The target is segregation and condensation protein B from Cytophagales.

Target sequence: MERIDIAIESLIFVSNEPVSVDEILTTLQETFEEEEISKEVIIENIERLIKKYKRKDYSFEVIKSGEGYSFLTKKETSQVVNTFLKNRSKKRLSRSALETLSIIAYKQPITKGEIEKIRGVGSDYAMKKLLNRGLVKMKGKSEAIGRPMLYGTTDQFLEYFGITTLRDLPSPKEFSEEDLGDGPDDVQTETTENP

Starting binder sequence: MIKINVKGKEIEVYYFEGIYLYNIVEDDDGTPIFFAMDKDGELLAILSVSKMKARIFSFVEDKKYREKVQKKLVKFLKKKFGKGIKVKLINPQ

The two are predicted to dock like this:
């Protein structure tokens, strides 16, 4: 194989989910059976890709997410990318992405592992979508073992949900049970209504 | 249920058997998310509903209390969306 660096870059680029060094190694070994390929060579190539795409003249970057690597658009382009995708599809976030965003909005700062415990399934794809749309951002490293990345919502979150934070919601103490009615079908007149 | 306006966003607030449920309504596309809180404002669960399938993501760690809350939330969902709704419970851990 003439260009292992291009092969590694292509695998990271084509994947919808973060791709691990082990997956890359397995793929390259199966593709290029006669070549000796090591994890150290793969890691060195990925480090060069990370440095390459940190340059300002690229709109995207390679990041480590958990044990894998992926391409993401840089955060300064998130607003224009979100506008573009929203206009094109006119579709709201998927159920999975909306569930993940809701959890982050309430529990932030939160790690991907903590989100996954709450959801009961992996969140790599949902997180990638939310990061690319600029609704979620990285907020630094946790003090927990392994120092996993912490996530939170962005100012663009307001544009999607129409509120600043979930803290803007009135407390249950601000309502009487009489004002709310009893059960999901009992519709009441608001108490603040004036003639 | 009442509708309130928070910074230009219409929010539905429900009360059911000691649980307060907030639904942030964006439009009619049918993917409601409910934040279920106790009277003190502590989050008990997040409910996701799509096409007669619901998921309840529980934040209550005490198993006995969690199961009581989940039973109430399942009743709420069946009353709101019909007895045919399929509910999946997602426990912490």
């Amino acid at each position: 194989m003439e260009r292992i660096d291009i092969a590694i870059e292509s695998l990271i680029f084509v994947s919808n989910e973060p791709v691990s060094v082990d997956e890359i190694l397995t793929t390259l070994q199966e593709t290029f059976e006669e070549e000796e390929i090591s994890k150290e060579v793969i890691i060195e190539n990925i480090e060069r890709l990370i440095k390459k795409y940190k340059r300002k003249d690229y709109s995207f970057e390679v990041i480590k997410s958990g044990e894998g690597y992926s391409f993401l658009t840089k955060k300064e382009t998130s607003q224009v990318v979100n506008t573009f995708l929203k206009n094109r599809s006119k579709k709201r976030l998927s159920r999975s992405a909306l569930e993940t965003l809701s959890i982050i909005a309430y529990k932030q700062p939160i790690t991907k592992g903590e989100i996954e415990k709450i959801r009961g399934v992996g969140s790599d794809y949902a997180m990638k979508k939310l990061l690319n749309r600029g609704l979620v951002k990285m907020k630094g490293k946790s003090e927990a073992i392994g120092r996993p990345m912490l996530y939170g919502t962005t100012d663009q979150f307001l544009e999607y949900f129409g509120i600043t934070t979930l803290r803007d919601l009135p407390s249950p103490k601000e309502f009487s049970e009489e004002d709310l009615g009893d059960g999901p079908d009992d519709v009441q007149t608001e108490t603040t209504e004036n003639p | 249920m009442i509708k309130i306006n928070v910074k230009g966003k219409e929010i539905e607030v429900y009360y059911f058997e000691g649980i307060y449920l907030y639904n942030i309504v964006e439009d009619d596309d049918g993917t409601p998310i409910f934040f279920a809180m106790d009277k003190d404002g502590e989050l008990l669960a997040i409910l996701s509903v799509s096409k007669m399938k619901a998921r309840i993501f529980s934040f209550v760690e005490d198993k006995k209390y969690r199961e009581k809350v989940q039973k109430k939330l399942v009743k709420f969902l069946k009353k709101k969306f019909g007895k045919g709704i399929k509910v999946k419970l997602i426990n912490p851990q």

All structures and outcomes below are computed predictions, plausible but untested by experiment.

## Candidate 1

The first substitutions are V6F/K53R. Binder V6, in strand 1, rests against target I163, while K53, in strand 6, hydrogen-bonds through its backbone to target R95. The modelled interface is essentially unchanged, so the starting binder remains the reference, the design to beat. F6 also reaches target D168, L169 and P170, but this wider contact brings no evident net benefit.

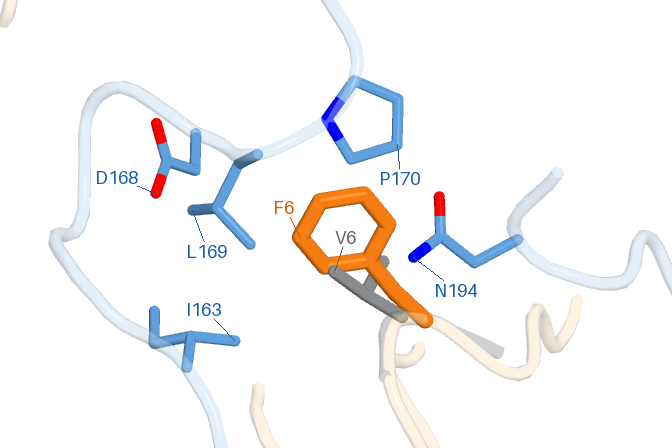
V6F near target I163 and D168–P170, with the old side chain gray, the new one orange and target residues blue. Each close-up shows one of several predicted models, with close polar atoms joined by dashes; a bond that most other predictions lack is treated as absent in the text.

## Candidate 2

I4V/K53E shortens a strand 1 residue touching target P170 and F175, and reverses the charge beside target R95. The modelled interface improves, and this becomes the reference. V4 keeps only the F175 contact, while E53 adds a salt bridge to R95. Charge pairing is the likelier cause, although neither substitution is tested alone.

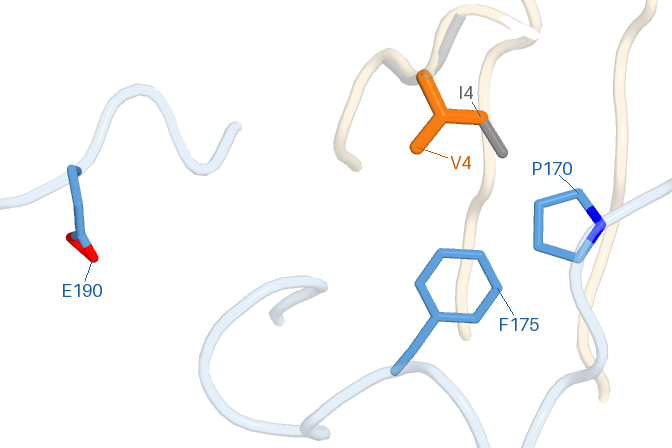
I4V beside target P170 and F175.

## Candidate 3

E53P/F76W replaces that salt-bridging glutamate and a helix residue lying on target P184. Here the modelled interface deteriorates. W76 still meets P184, but proline cannot pair with the charge of target R95, a plausible cost. Binder Y15 also loses its backbone hydrogen bond to target G183.

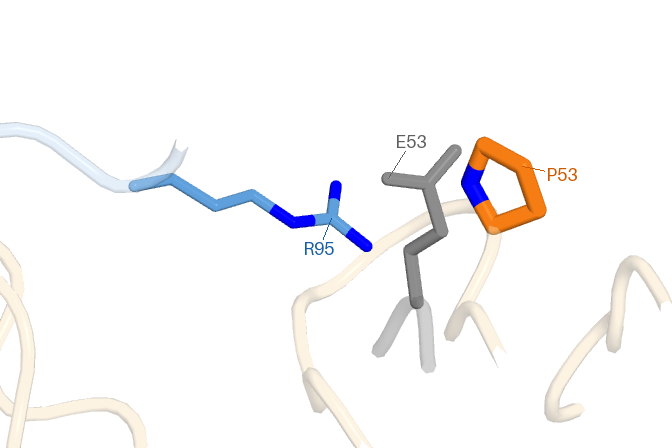
E53P beside target R95.

## Candidate 4

I24W/I33Y/F57Y/K79E alters three strand residues and one in the helix. I24 touches target F161 and L169, I33 target L98, F57 target E99, I118 and R119, and K79 target P184. The modelled interface deteriorates sharply, leaving no reliable placement for the binder. Aromatic rings may be too bulky for the two isoleucine sites.

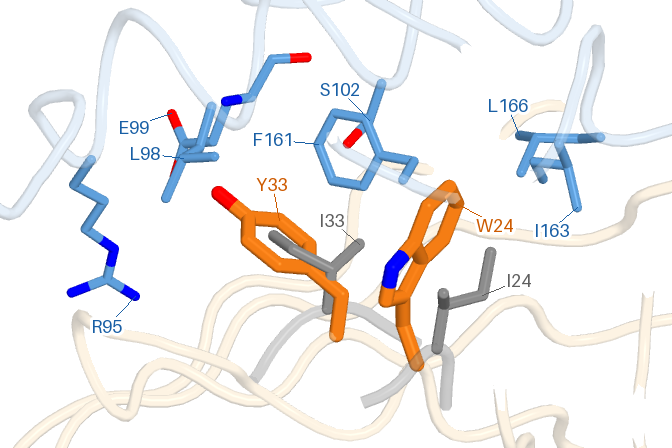
I24W/I33Y among target L98, S102, F161 and L166.

## Candidate 5

In D28S/T31I/I46T/S48F, loop residue D28 has no stable partner and T31 touches target L98. In strand 5, I46 lies on target S102 and I103, and S48 hydrogen-bonds to target R95 and E99. The modelled interface deteriorates severely, and the binding arrangement becomes uncertain. Phenylalanine cannot reproduce serine's side-chain hydrogen bonds, and threonine offers less nonpolar surface than isoleucine; either could contribute.

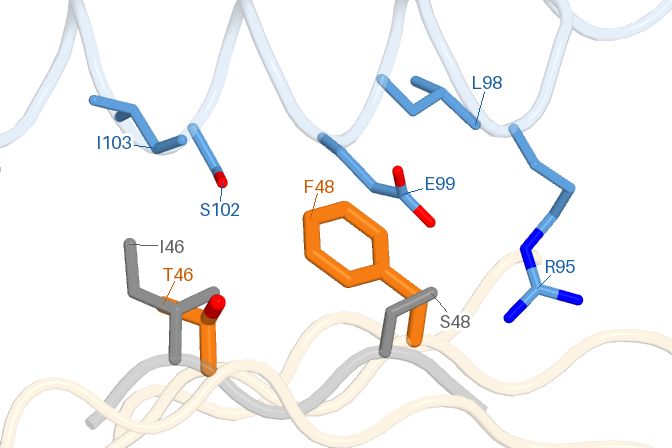
S48F/I46T near target R95, E99, S102 and I103.

## Candidate 6

I2V/K9M/V49L/K79Q changes I2, against target F175 and L180; K9, against target F161 and G162; V49, grazing target R95; and K79, on target P184. The modelled interface deteriorates. V2 no longer reaches F175 and M9 loses G162, suggesting that thinner packing along the first two strands is responsible.

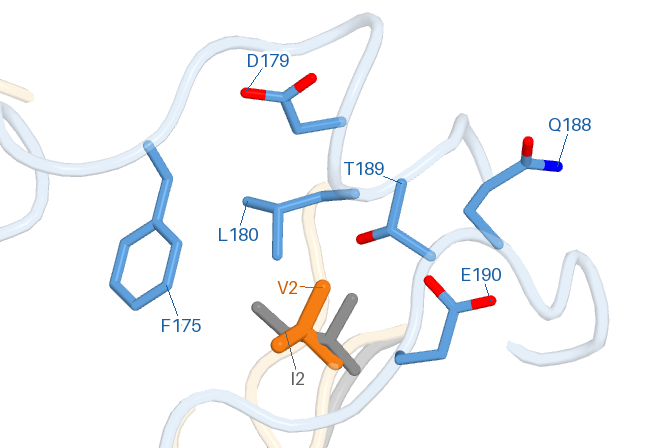
I2V near target F175 and L180.

## Candidate 7

Next comes Y15H/D29Q/F57R/K79H. Y15, in strand 2, lies against target E177 and L180, while D29 lacks a consistent partner. F57 meets target E99, I118 and R119, and K79 meets target P184. The modelled interface deteriorates greatly, with no dependable complex predicted. Arginine at 57 might be repelled by R119, and histidine might cover L180 less well.

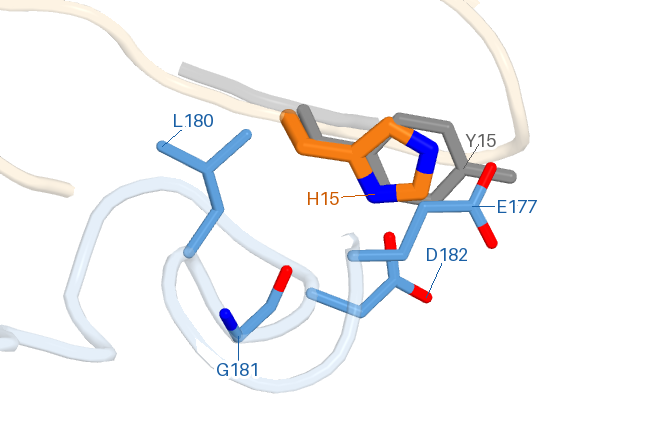
Y15H near target E177 and L180.

## Candidate 8

Y20F/I33L/R55M affects three strands: Y20 contacts target P172 and L180, I33 contacts target L98, and R55 forms a salt bridge with target E99. The modelled interface deteriorates so much that the binder's position is unresolved. Methionine cannot maintain the bridge, though the missing hydroxyl at 20 or altered branching at 33 may also matter.

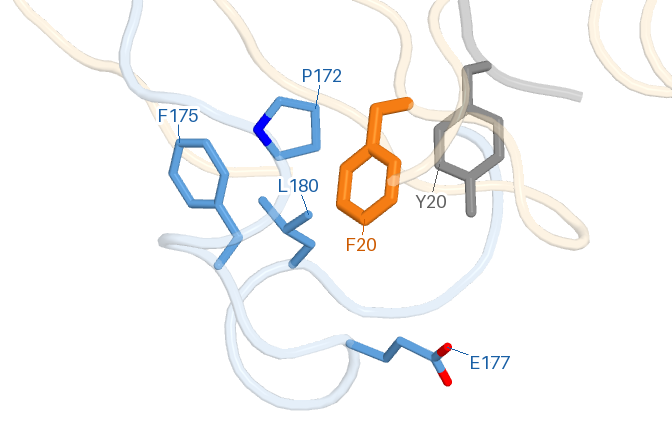
Y20F near target P172, F175 and L180.

## Candidate 9

E26D/F59M/P92R/Q93E is confined to loops. E26 skims target Y160 and F161, F59 touches target K107 and I118, and P92 and Q93 lie by target K117. Overall, the modelled interface holds steady, and the reference stays. M59 keeps only I118 and E93 leaves K117, suggesting that the lost contacts contribute little.

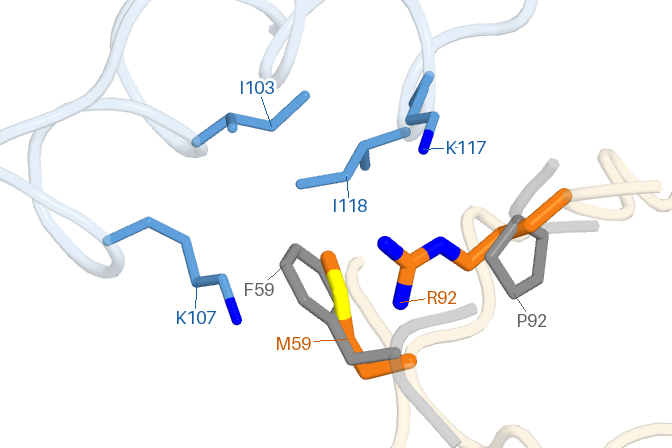
F59M/P92R near target K107, K117 and I118.

## Candidate 10

I2L/R55K reshapes the residue on target F175 and L180 and shortens the one paired with target E99. The modelled interface deteriorates. Yet L2 adds target D179 and Q188, and K55 preserves the salt bridge, so the contacts do not explain the decline.

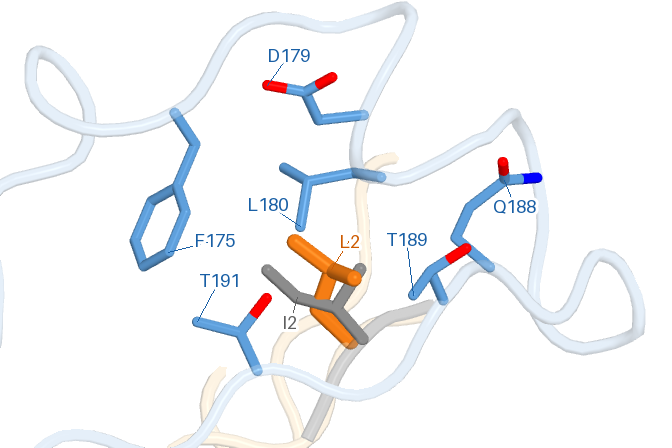
I2L near target F175, D179, L180 and Q188.

## Candidate 11

I33G/D40E/I46N/E53Y replaces the isoleucines facing target L98, S102 and I103, along with the acids paired with target K173 and R95. The modelled interface deteriorates drastically, and no trustworthy binding mode emerges. Glycine and asparagine probably strip nonpolar cover from the target helix, while tyrosine removes a useful charge.

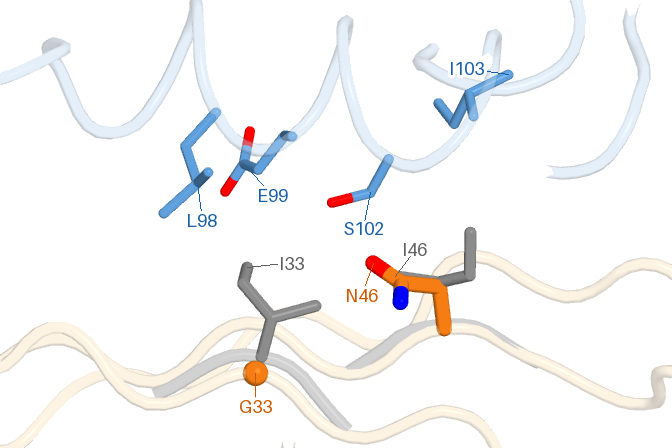
I46N/I33G overlaid on the earlier pose, near target L98, S102 and I103.

## Candidate 12

In K9N/Y20W/Y22F/G41I, K9 touches target F161 and G162, and loop residue G41 grazes target Y106 and P172. The two strand 3 tyrosines cover target L169, P170, P172, F175 and L180, with Y22 hydrogen-bonding to the P170 backbone. The modelled interface deteriorates. Although W20 and I41 gain contacts, F22 lacks the hydroxyl for that bond, and binder D40 loses its bridge to target K173. These losses may outweigh the gains.

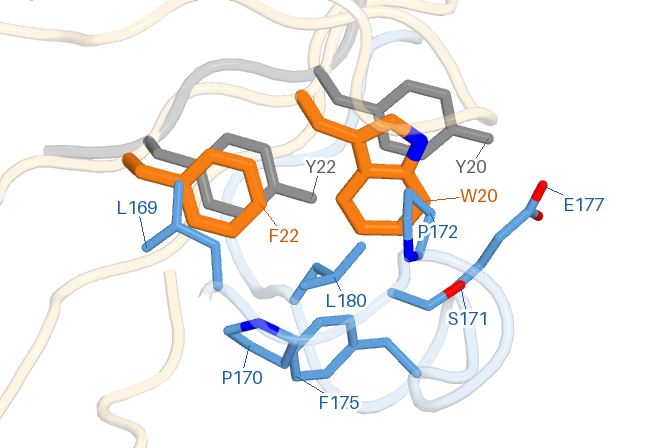
Y22F/Y20W near target P170, P172, F175 and L180.

## Candidate 13

M1S/K7R/K39V changes three loop residues. M1 shares a backbone hydrogen bond with target L180, K7 pairs with target D168, and K39 brushes target P172 and K173. The modelled interface improves, and all three substitutions join the reference. S1 keeps the backbone bond, while R7 trades D168 for contact with target L72 and a hydrogen bond to the target T73 backbone. This new anchorage may explain the gain.

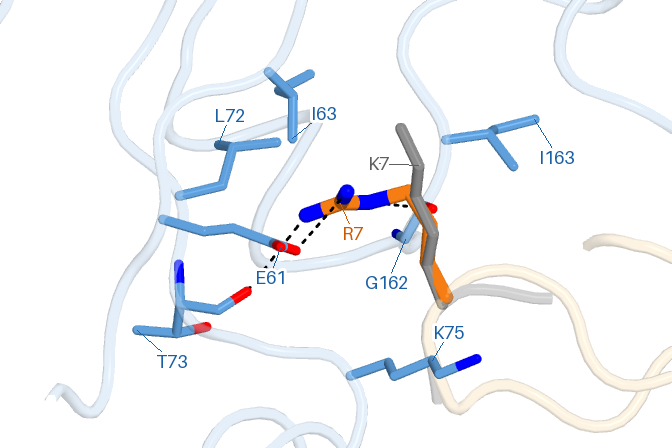
K7R near target L72 and T73, with the old binder overlaid on the new pose.

## Candidate 14

With M37H/N91D/Q93D, the residues replaced are strand 4's M37, lightly touching target L166 and L169, and two loop residues beside target K117. The modelled interface deteriorates. Neither H37 nor D93 holds a stable contact, and neither aspartate bridges to K117. Histidine may be too polar for the neighboring leucines.

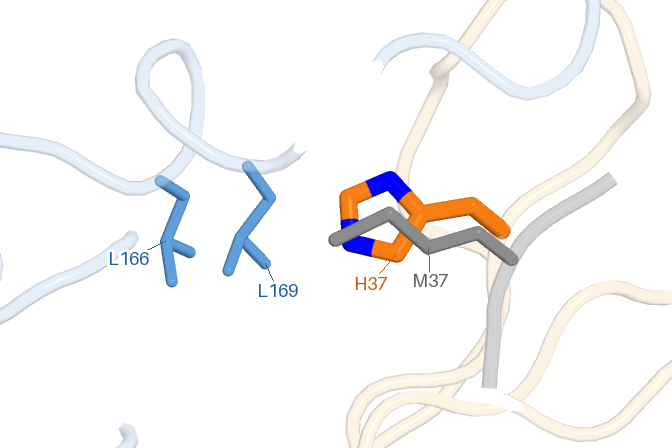
M37H near target L166 and L169.

## Candidate 15

V39K/S50E restores lysine near target P172 and K173 and replaces a strand 5 serine touching target R95. Little changes in the modelled interface, and the reference is retained. E50 touches R95 without forming a salt bridge, which may be why the added charge earns nothing here.

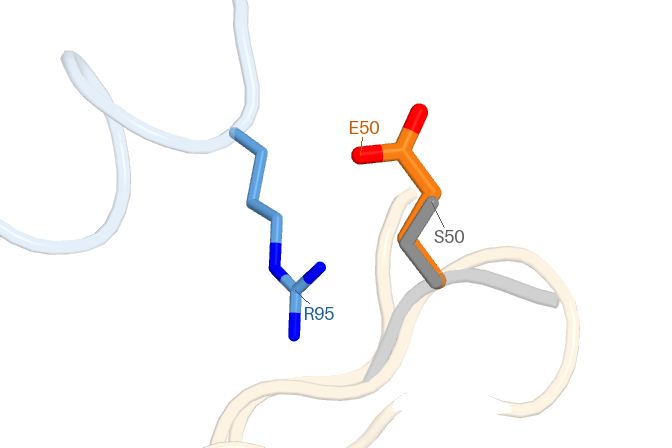
S50E beside target R95.

## Candidate 16

I2K/R7K/V39K/R55K introduces four lysines. I2 contacts target F175, D179 and L180; R7 holds target L72 and T73; V39 skims target P172 and K173; and R55 meets target R95 and E99. The modelled interface deteriorates. K2 retains only F175, K7 returns to target D168, and K55 keeps its E99 bridge but leaves R95. Reduced packing is a likely cause.

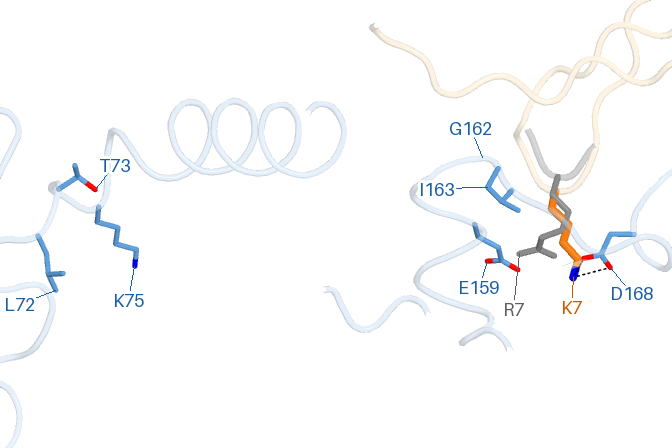
R7K near target L72, T73 and D168.

## Candidate 17

K9H/I24Y/G30W/I46R replaces K9, hydrogen-bonded to target N82 and Y160; I24, on target I163 and L169; G30, grazing target R92; and I46, on target S102 and I103. The modelled interface deteriorates steeply, and the binder cannot be placed reliably. Crowding at 24 or a buried charge at 46 could be responsible.

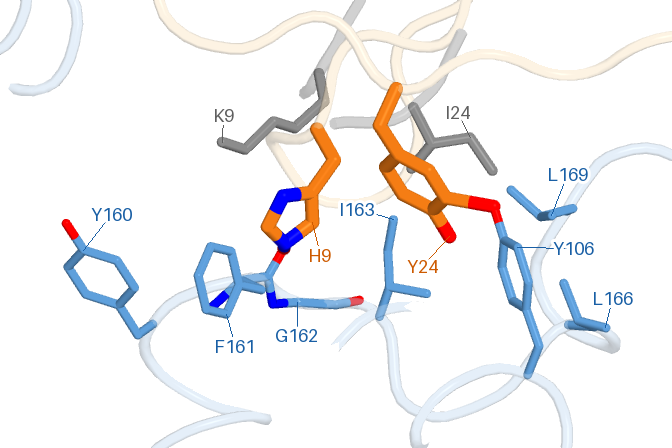
K9H/I24Y near target Y160, F161, I163 and L169.

## Candidate 18

In R7N/V25W/S50E/F57I, R7 starts against target L72 and T73, strand 3's V25 against target F161, S50 against target R95, and F57 against target E99, I118 and R119. The modelled interface improves, making this the reference. N7 keeps L72 and hydrogen-bonds to the target G162 backbone, W25 spans target L98 and F161, and I57 retains E99 and I118. E50 now forms a salt bridge with R95. Broader packing and new polar bonds may both help, but their contributions cannot be separated.

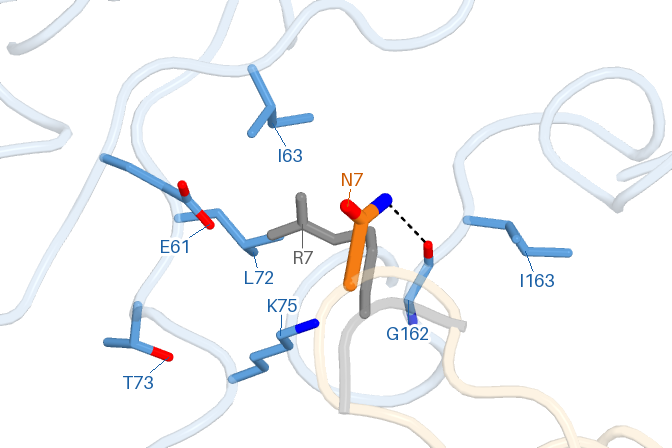
R7N near target L72, T73 and G162.

## What the target wants

Candidate 18 is the best design overall. It carries M1S/I4V/K7N/V25W/K39V/S50E/K53E/F57I, and its modelled interface is confidently predicted and greatly improved over the start.

Final binder sequence: SIKVNVNGKEIEVYYFEGIYLYNIWEDDDGTPIFFAMDVDGELLAILSVEKMEARIISFVEDKKYREKVQKKLVKFLKKKFGKGIKVKLINPQ

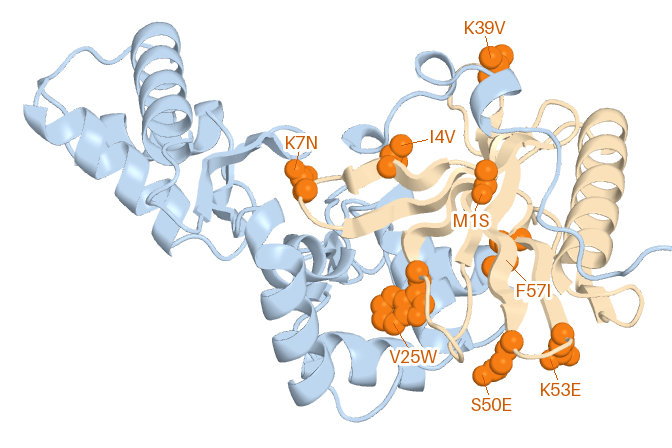
The final complex, with the target pale blue, the binder pale orange and side chains that differ from the start as orange spheres.

The predictions favor nonpolar cover over target L98, S102, I103 and F161, supplied by binder isoleucines 24, 33 and 46, with room for tryptophan at 25. Around target R95 and E99, they favor complementary polar groups: glutamate at binder position 53 and perhaps 50, serine at 48 and arginine at 55.

Along the target stretch from L169 to P184, they favor keeping binder I2 and tyrosines 15, 20 and 22, which combine packing with hydrogen bonding. At binder position 7, arginine or asparagine reaching target L72 and nearby backbone appears preferable to lysine.

The changes to avoid are replacing the three central isoleucines, removing the charges at 53 and 55, and assuming that similar residues are interchangeable at 2 or 55. Because every candidate combines substitutions, these preferences for individual positions remain inferences.